# Editing a minibinder against a YcaO domain protein

The target was a YcaO domain-containing protein from Streptomycetaceae, possibly a single domain of the full protein. The binder was a helical minibinder of 78 residues.

Target sequence: MTIDAYLGTIDRLRRREFPAVPGRSAMVESGPGFHIAGLRIGQELGDADPAEVAEAAEEFEAELTALATALSLRWGEPRTIDLAGPLERTARGLPVRPPLDTLCGYVPWMHGWRVPGRWIGVGVGQGGPGLPFQLLAAVGEAG

Starting binder: SDVEARLNDEELELYRSLRRIVRERGGRADAEEFVRLVAEFAGSSRALILLRYFWSALVRGKSVEEALEKFEDVVRSR

Here is the predicted structure of the unmutated complex.
């Protein structure tokens, strides 16, 4: 809902231990070495005209920018995590490390930070034309 | 046909749908068609990833012919 609520969710996931087996709650998918949180899920866009789609995209991009700005005050400038390579690898049937194997299907890129022991990513995803935009966060193990 | 030999049944159905779109639309696919395809192949993660790979090429400015060629290339590399 608000940037403060998103920050709270990310902070809880950053500190939460990774489970030994994959599992899912309403808004969080977790497994060995990762958490993925849906921070906000948009409206279906199958009936939206192009202006409505553009407005939705702009709204989610603005929220991403605000969230990334807030996180940058805490963790410094983000790096870009580009998911085009992981998507191509997955399409070829090659292994991709979770959670990138899941994320690459609907997130083109994320802002990323390294924190002690982990990486944090935030981005806007969309599963295809007509499907809702999503604001999400991911946490994974750092090497 | 070497592409078809490398696809499971659901992936093959998807491929045939994408070939029809390329043949009939002359380089355009619309949101309504993609929503339908996502719903049709919701039970097949392998088909969905190929559909999303096709879509990612269109988002990056490729034609439907070029997107189909990229689809075929990744399938051949399996």
């Amino acid at each position: 809902m608000t940037i403060d609520a998103y920050l709270g969710t990310i902070d809880r996931l950053r500190r939460r231990e990774f489970p030994a087996v994959p599992g899912r709650s309403a808004m969080v998918e977790s497994g060995p070495g990762f958490h993925i949180a849906g921070l906000r899920i948009g409206q279906e866009l199958g009936d939206a005209d192009p202006a409505e789609v553009a407005e939705a995209a702009e709204e989610f991009e603005a929220e991403l920018t605000a969230l990334a700005t807030a996180l940058s005050l805490r963790w410094g400038e983000p790096r870009t995590i580009d998911l085009a390579g992981p998507l191509e690898r997955t399409a070829r049937g090659l292994p991709v490390r979770p959670p990138l194997d899941t994320l690459c299907g609907y997130v083109p890129w994320m802002h990323g930070w390294r924190v002690p022991g982990r990486w944090i990513g935030v981005g806007v995803g969309q599963g295809g034309p007509g499907l809702p935009f999503q604001l999400l966060a991911a946490v994974g193990e750092a090497g | 046909s070497d592409v078809e030999a490398r696809l499971n049944d659901e992936e093959l159905e998807l491929y045939r749908s994408l070939r029809r779109i390329v043949r009939e639309r002359g380089g355009r696919a619309d949101a309504e068609e993609f929503v339908r395809l996502v719903a049709e192949f919701a039970g097949s993660s392998r088909a969905l990833i190929l559909l999303r790979y096709f879509w990612s090429a269109l988002v990056r400015g490729k034609s439907v012919e070029e997107a189909l060629e990229k689809f075929e290339d990744v399938v051949r590399s399996r």

The target site included a helical stretch from L87 to R92, the adjoining G93, helical residues G105 and Y106, and a glycine-rich loop from Q126 to L131. All structures and binding changes here were computational predictions, and none was measured. Every edit was to the binder, and each variant was built on and compared with the running best.

## I49L

I49L, in helix 4, was predicted to improve binding and became the running best. Isoleucine had touched target L87 and T90, whereas leucine kept only T90. Meanwhile, target P129 traded binder A31 and F34 in helix 3 for S17, L18 and I21. The gain may have come from this reseating of the loop.

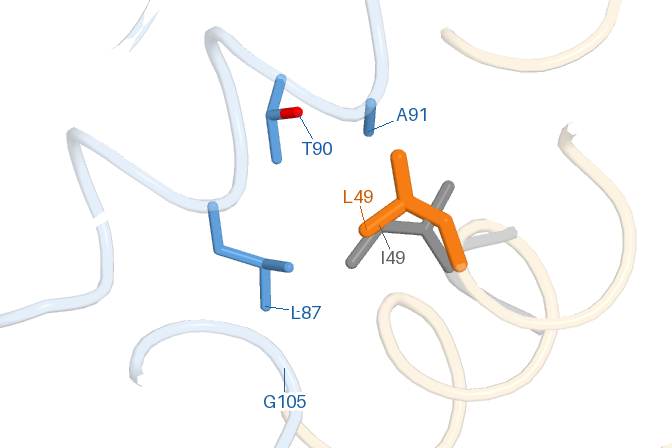
I49L near target L87, T90, A91 and G105, with the old side chain gray, the new one orange and target residues blue. Here and below, any dashes link polar atoms that lie close in one sampled model; the text follows the consensus of the predictions, so the two can differ.

## Y53F and R60E

Predicted affinity was higher with Y53F and R60E, and both helix 4 edits were carried forward. Phenylalanine kept tyrosine's contacts with target L87, E88 and A91 but lost its hydrogen bond to E88. R60E gave up a salt bridge to target D82 and a hydrogen bond to the P108 backbone. Those polar links seemed dispensable, though neither edit could be credited alone.

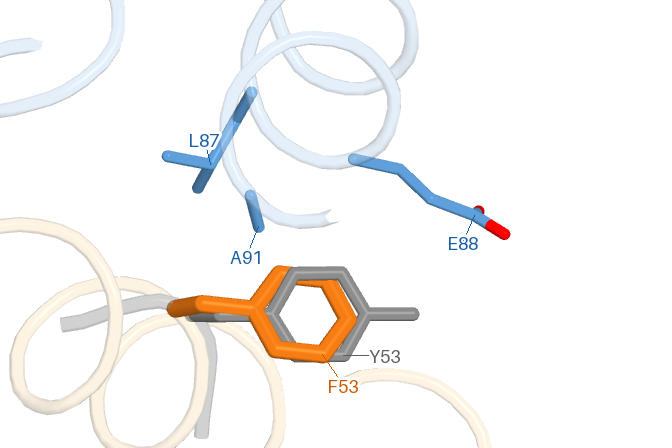
Y53F beside target L87, E88 and A91.

## L49F and E60Q

L49F with E60Q underperformed in silico and was dropped. Phenylalanine kept target T90 and reached C104 but lacked the L87 contact that leucine made in the running best. Position 60 only grazed target A84 either way, making the bulky ring the likelier cause.

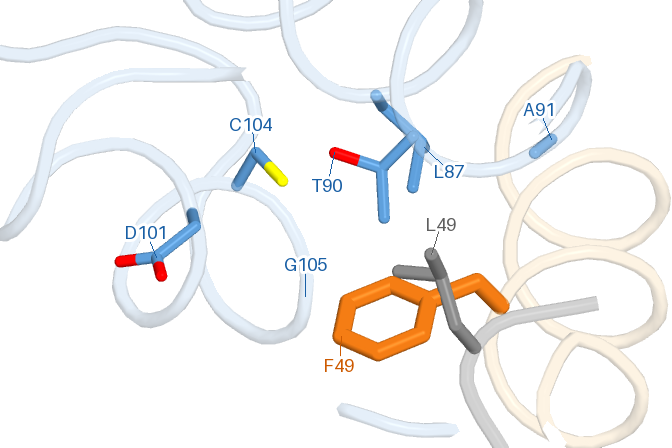
L49F among target L87, T90, A91, D101, C104 and G105.

## L18K and S77N

Together, L18K and S77N were expected to hurt binding greatly. Binder L18, in helix 2, had rested against target P129, and S77, near the C-terminus, had hydrogen-bonded to target R92. A charge beside the nonpolar proline ring may have been costly, but the variant could not be placed reliably enough to tell.

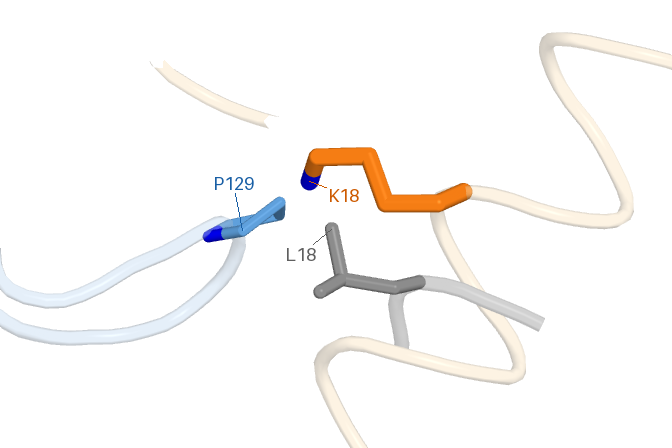
L18K beside target P129.

## R52Y

R52Y was predicted to impair binding severely. The arginine, in helix 4, had lain against target G105 and Y106, and without it no trustworthy binding arrangement emerged. A rigid, neutral ring apparently could not replace the flexible, charged chain.

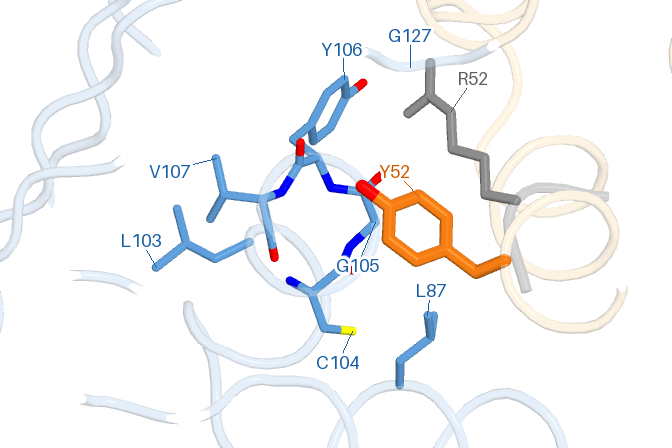
R52Y laid onto the earlier design's pose, near target L87, G105, Y106 and G127.

## R52W, F53W and K70N

Predicted affinity was far lower with R52W, F53W and K70N. The edits put bulky rings where the binder had met target G105 and Y106 and the L87–A91 stretch, and removed the salt bridge from helix 5 to target E88. With the pose uncertain, crowding and lost charge both remained plausible causes.

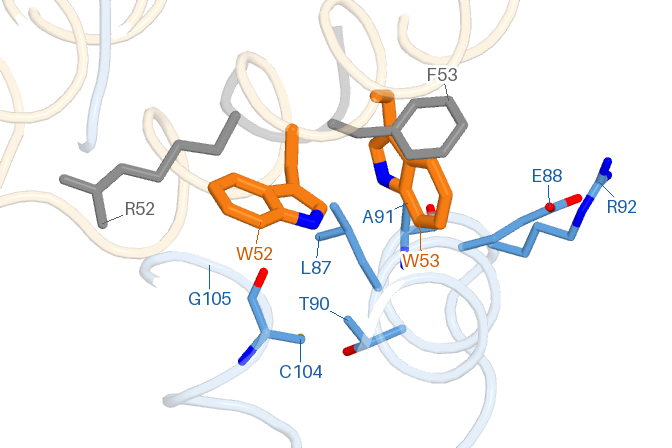
R52W and F53W laid onto the earlier design's pose, near target L87, E88, A91 and G105.

## W55F

W55F, in helix 4, was expected to hurt binding and was not kept. Phenylalanine stayed against target G128 and P129 but could not make tryptophan's hydrogen bond to the Q126 backbone. The binder shifted, returning P129 from helix 2 to helix 3, which suggested that tryptophan had helped hold the loop in place.

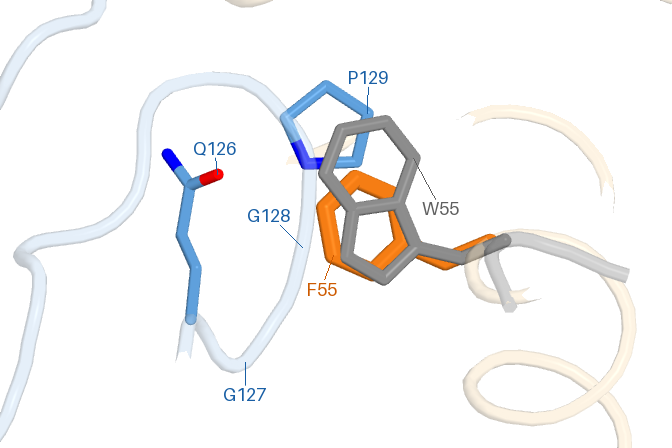
W55F against target Q126, G127, G128 and P129.

## L49A

L49A outperformed the running best in silico and replaced it. Alanine gave up target L87, kept T90 and gained A91. Elsewhere, binder R46 settled against target R92 and G93, and binder L14 reached P129. The small side chain probably let helix 4 sit closer, bringing other residues into play.

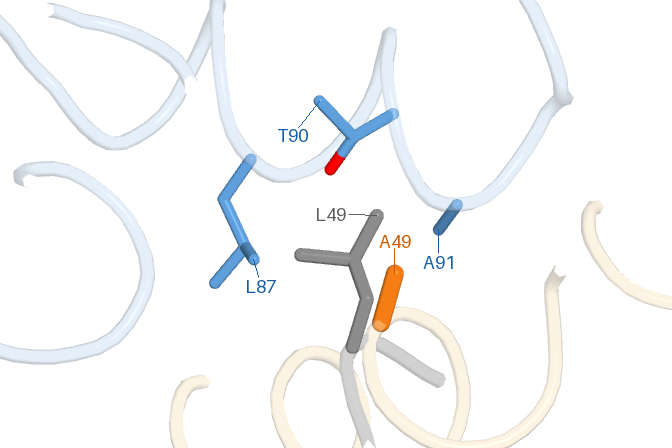
L49A beside target L87, T90 and A91.

## R52Y with A49 in place

On this new background, R52Y gave much lower predicted affinity. Tyrosine hydrogen-bonded to the target G105 backbone and touched L87 and G127, but lost arginine's hydrogen bond to Y106. The binder moved, taking L14, S17 and L18 off target P129. The ring's local contacts apparently came at the expense of the wider fit.

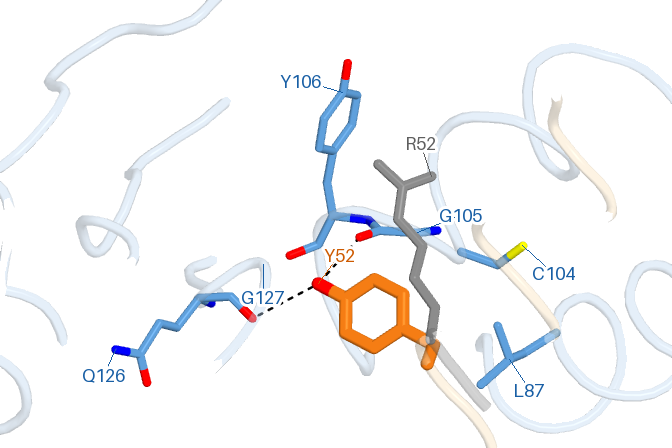
R52Y among target L87, G105, Y106, Q126 and G127.

## E13S, L50V and W55F

The combination of E13S, L50V and W55F was predicted to impair binding. Position 13 had no lasting target contact before or after, and valine, like leucine, touched target A91. Phenylalanine again lacked the hydrogen bond to target Q126, while binder R46 left target R92 and G93. Either loss could have mattered.

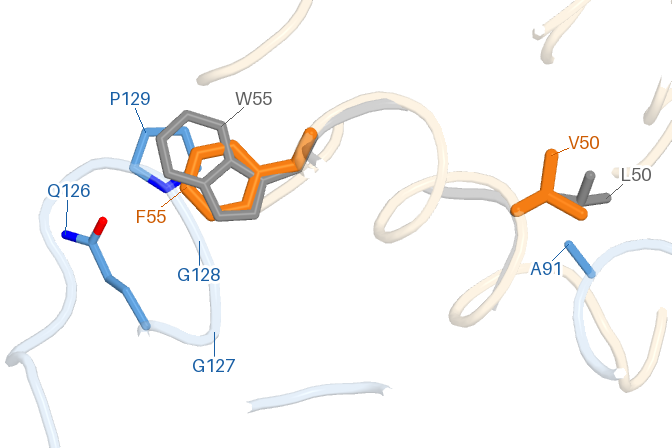
W55F and L50V with target A91 and the Q126–P129 loop.

## L50D

L50D underperformed by a wide margin in silico. Leucine, in helix 4, had covered target A91, which aspartate hardly reached. Binder R46 lost target R92 and G93, and A49 lost T90, although binder R78 gained a hydrogen bond to the A91 backbone. A short, charged group probably suited this nonpolar spot poorly.

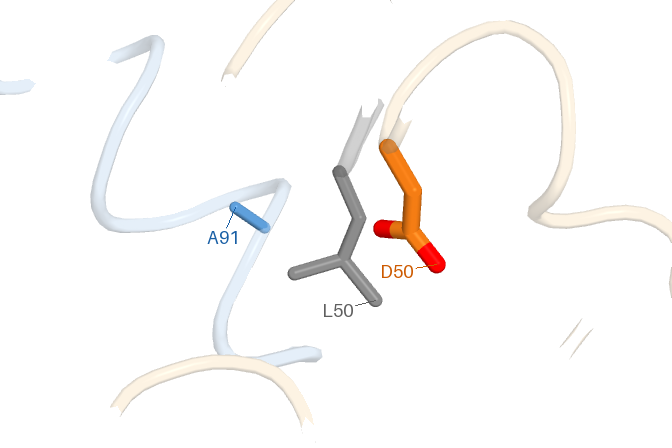
L50D beside target A91.

## L50Y and K70V

Predicted affinity fell sharply with L50Y and K70V. Tyrosine still touched target A91, but binder F53 no longer did, so the larger ring may have displaced it. Valine also lost lysine's marginal contact with target E88, and the two effects could not be separated.

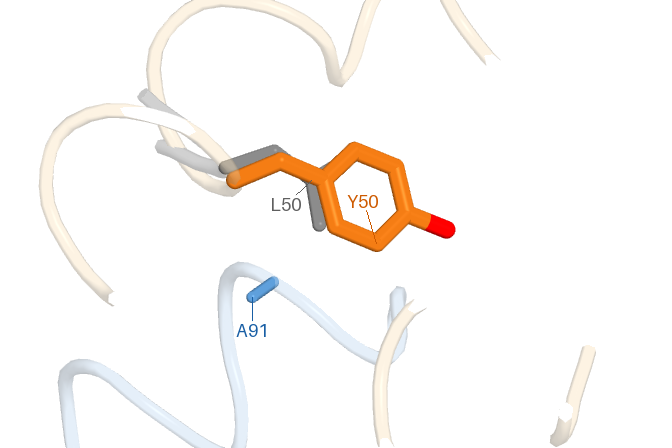
L50Y beside target A91.

## L14M, R52Q and W55S

L14M, R52Q and W55S were expected to hurt binding badly. Methionine lost leucine's contact with target P129, as did the unedited binder S17. Glutamine traded target G105 and Y106 for a hydrogen bond to the G127 backbone, and serine only brushed the loop that tryptophan had covered. Much of the packing around P129 was gone, a likely reason for the loss.

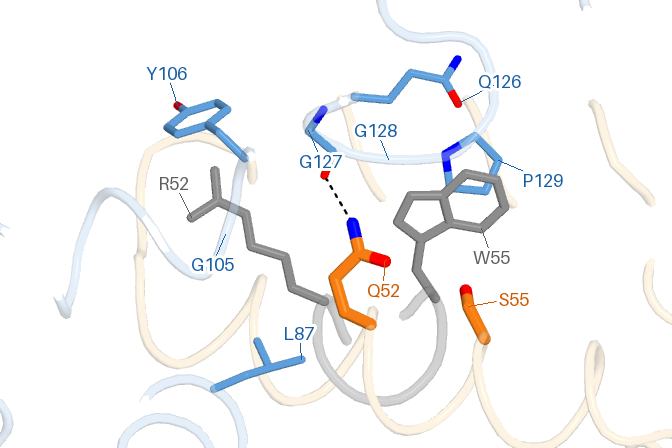
R52Q and W55S near target G105, Y106 and the Q126–P129 loop.

## R52V and D73Y

R52V with D73Y was predicted to impair binding heavily and yielded no dependable pose. Valine could not supply arginine's hydrogen bond to target Y106, and tyrosine removed the helix 5 salt bridge to target R92. Either change might have been responsible.

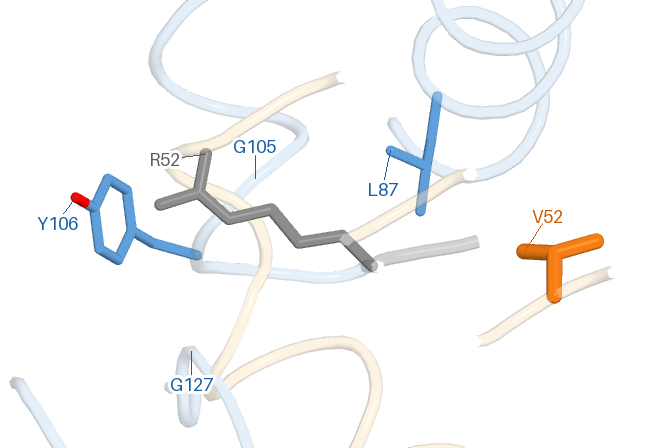
R52V laid onto the earlier design's pose, near target L87, G105, Y106 and G127.

## L18M and R46S

With L18M and R46S, predicted affinity was much lower. Binder L18 had touched target P129, while R46 had hydrogen-bonded to the target A91 backbone and lain along R92 and G93. Serine was probably too short to do the same, but the new contacts could not be modelled with confidence.

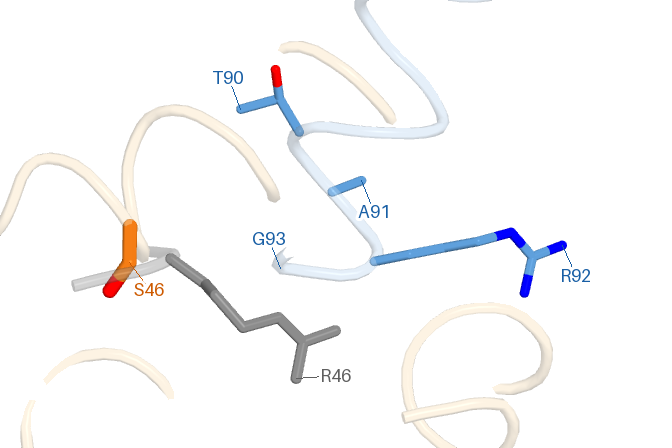
R46S near target T90, A91, R92 and G93.

## L14H, R52K and W55F

L14H, R52K and W55F were together predicted to improve binding, and all were carried forward. Histidine kept target P129, added G128 and hydrogen-bonded to the G127 backbone. Lysine left target Y106 but bonded to the G105 and G127 backbones, which glycine leaves accessible. Phenylalanine still covered the loop without bonding to Q126. Because W55F alone had underperformed earlier, the new backbone bonds may have compensated for it, though neither H14 nor K52 was tested separately.

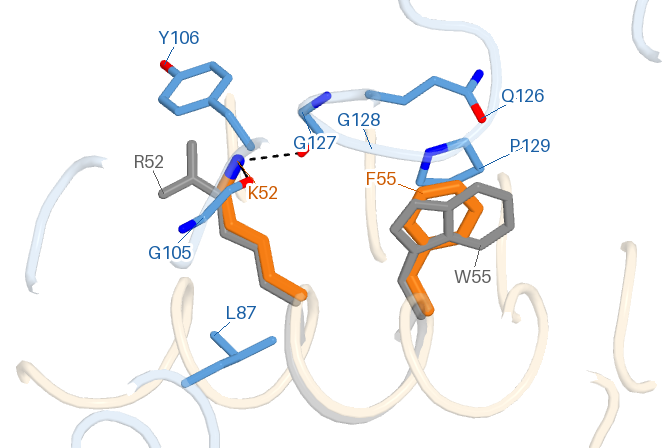
R52K and W55F near target G105, Y106 and the Q126–P129 loop.

## H14L, F53N and K70H

H14L, F53N and K70H fell far below the running best in silico. The edits removed the hydrogen bond from position 14 to target G127, the ring against target L87, E88 and A91, and a salt bridge to E88. No convincing pose was found, leaving each edit's share unknown.

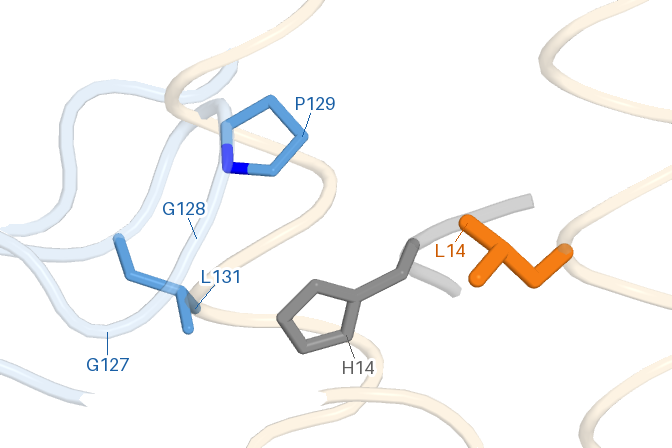
H14L laid onto the earlier design's pose, near target G127, G128, P129 and L131.

## What this target wants from a binder

The best design carried L14H, I49A, R52K, Y53F, W55F and R60E. Its predicted affinity was far higher than that of the start, and its interface was modelled with confidence.

Final binder: SDVEARLNDEELEHYRSLRRIVRERGGRADAEEFVRLVAEFAGSSRALALLKFFFSALVEGKSVEEALEKFEDVVRSR

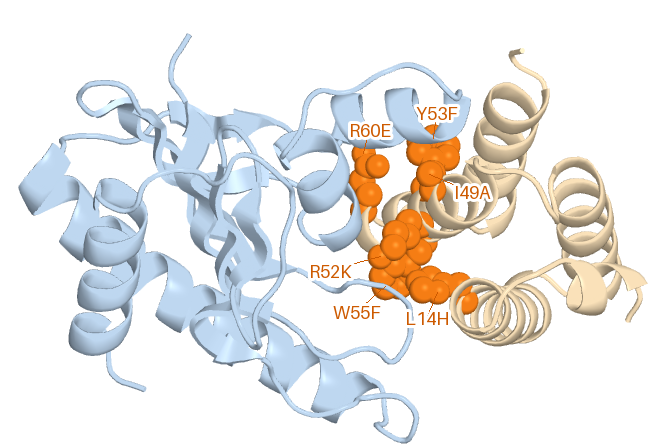
The final complex, with the target pale blue, the binder pale orange and side chains that differ from the start as orange spheres.

Against the target's L87–R92 helix, the predictions favored a small residue at binder position 49, leucine at 50 and phenylalanine at 53. Polar contacts bordered this patch: binder R46 bonded to the target A91 backbone, K70 paired with target E88, and D73 and S77 engaged target R92, which binder V74 also touched. Those polar residues were changed only alongside others, so their individual value remained uncertain.

At target G105 and the glycine-rich loop, the predictions favored a long, positively charged hydrogen-bond donor at binder position 52 and an aromatic ring at 55, with H14, S17 and L18 gathered around target P129. Tryptophan was preferred at 55, except in the variant that paired phenylalanine with H14 and K52.

The clearest things to avoid were tyrosine at 52 and aspartate at 50. Combined edits also argued, less firmly, against bulky rings at 49 and 50, other neutral residues at 52, and small polar replacements for the rings at 53 and 55.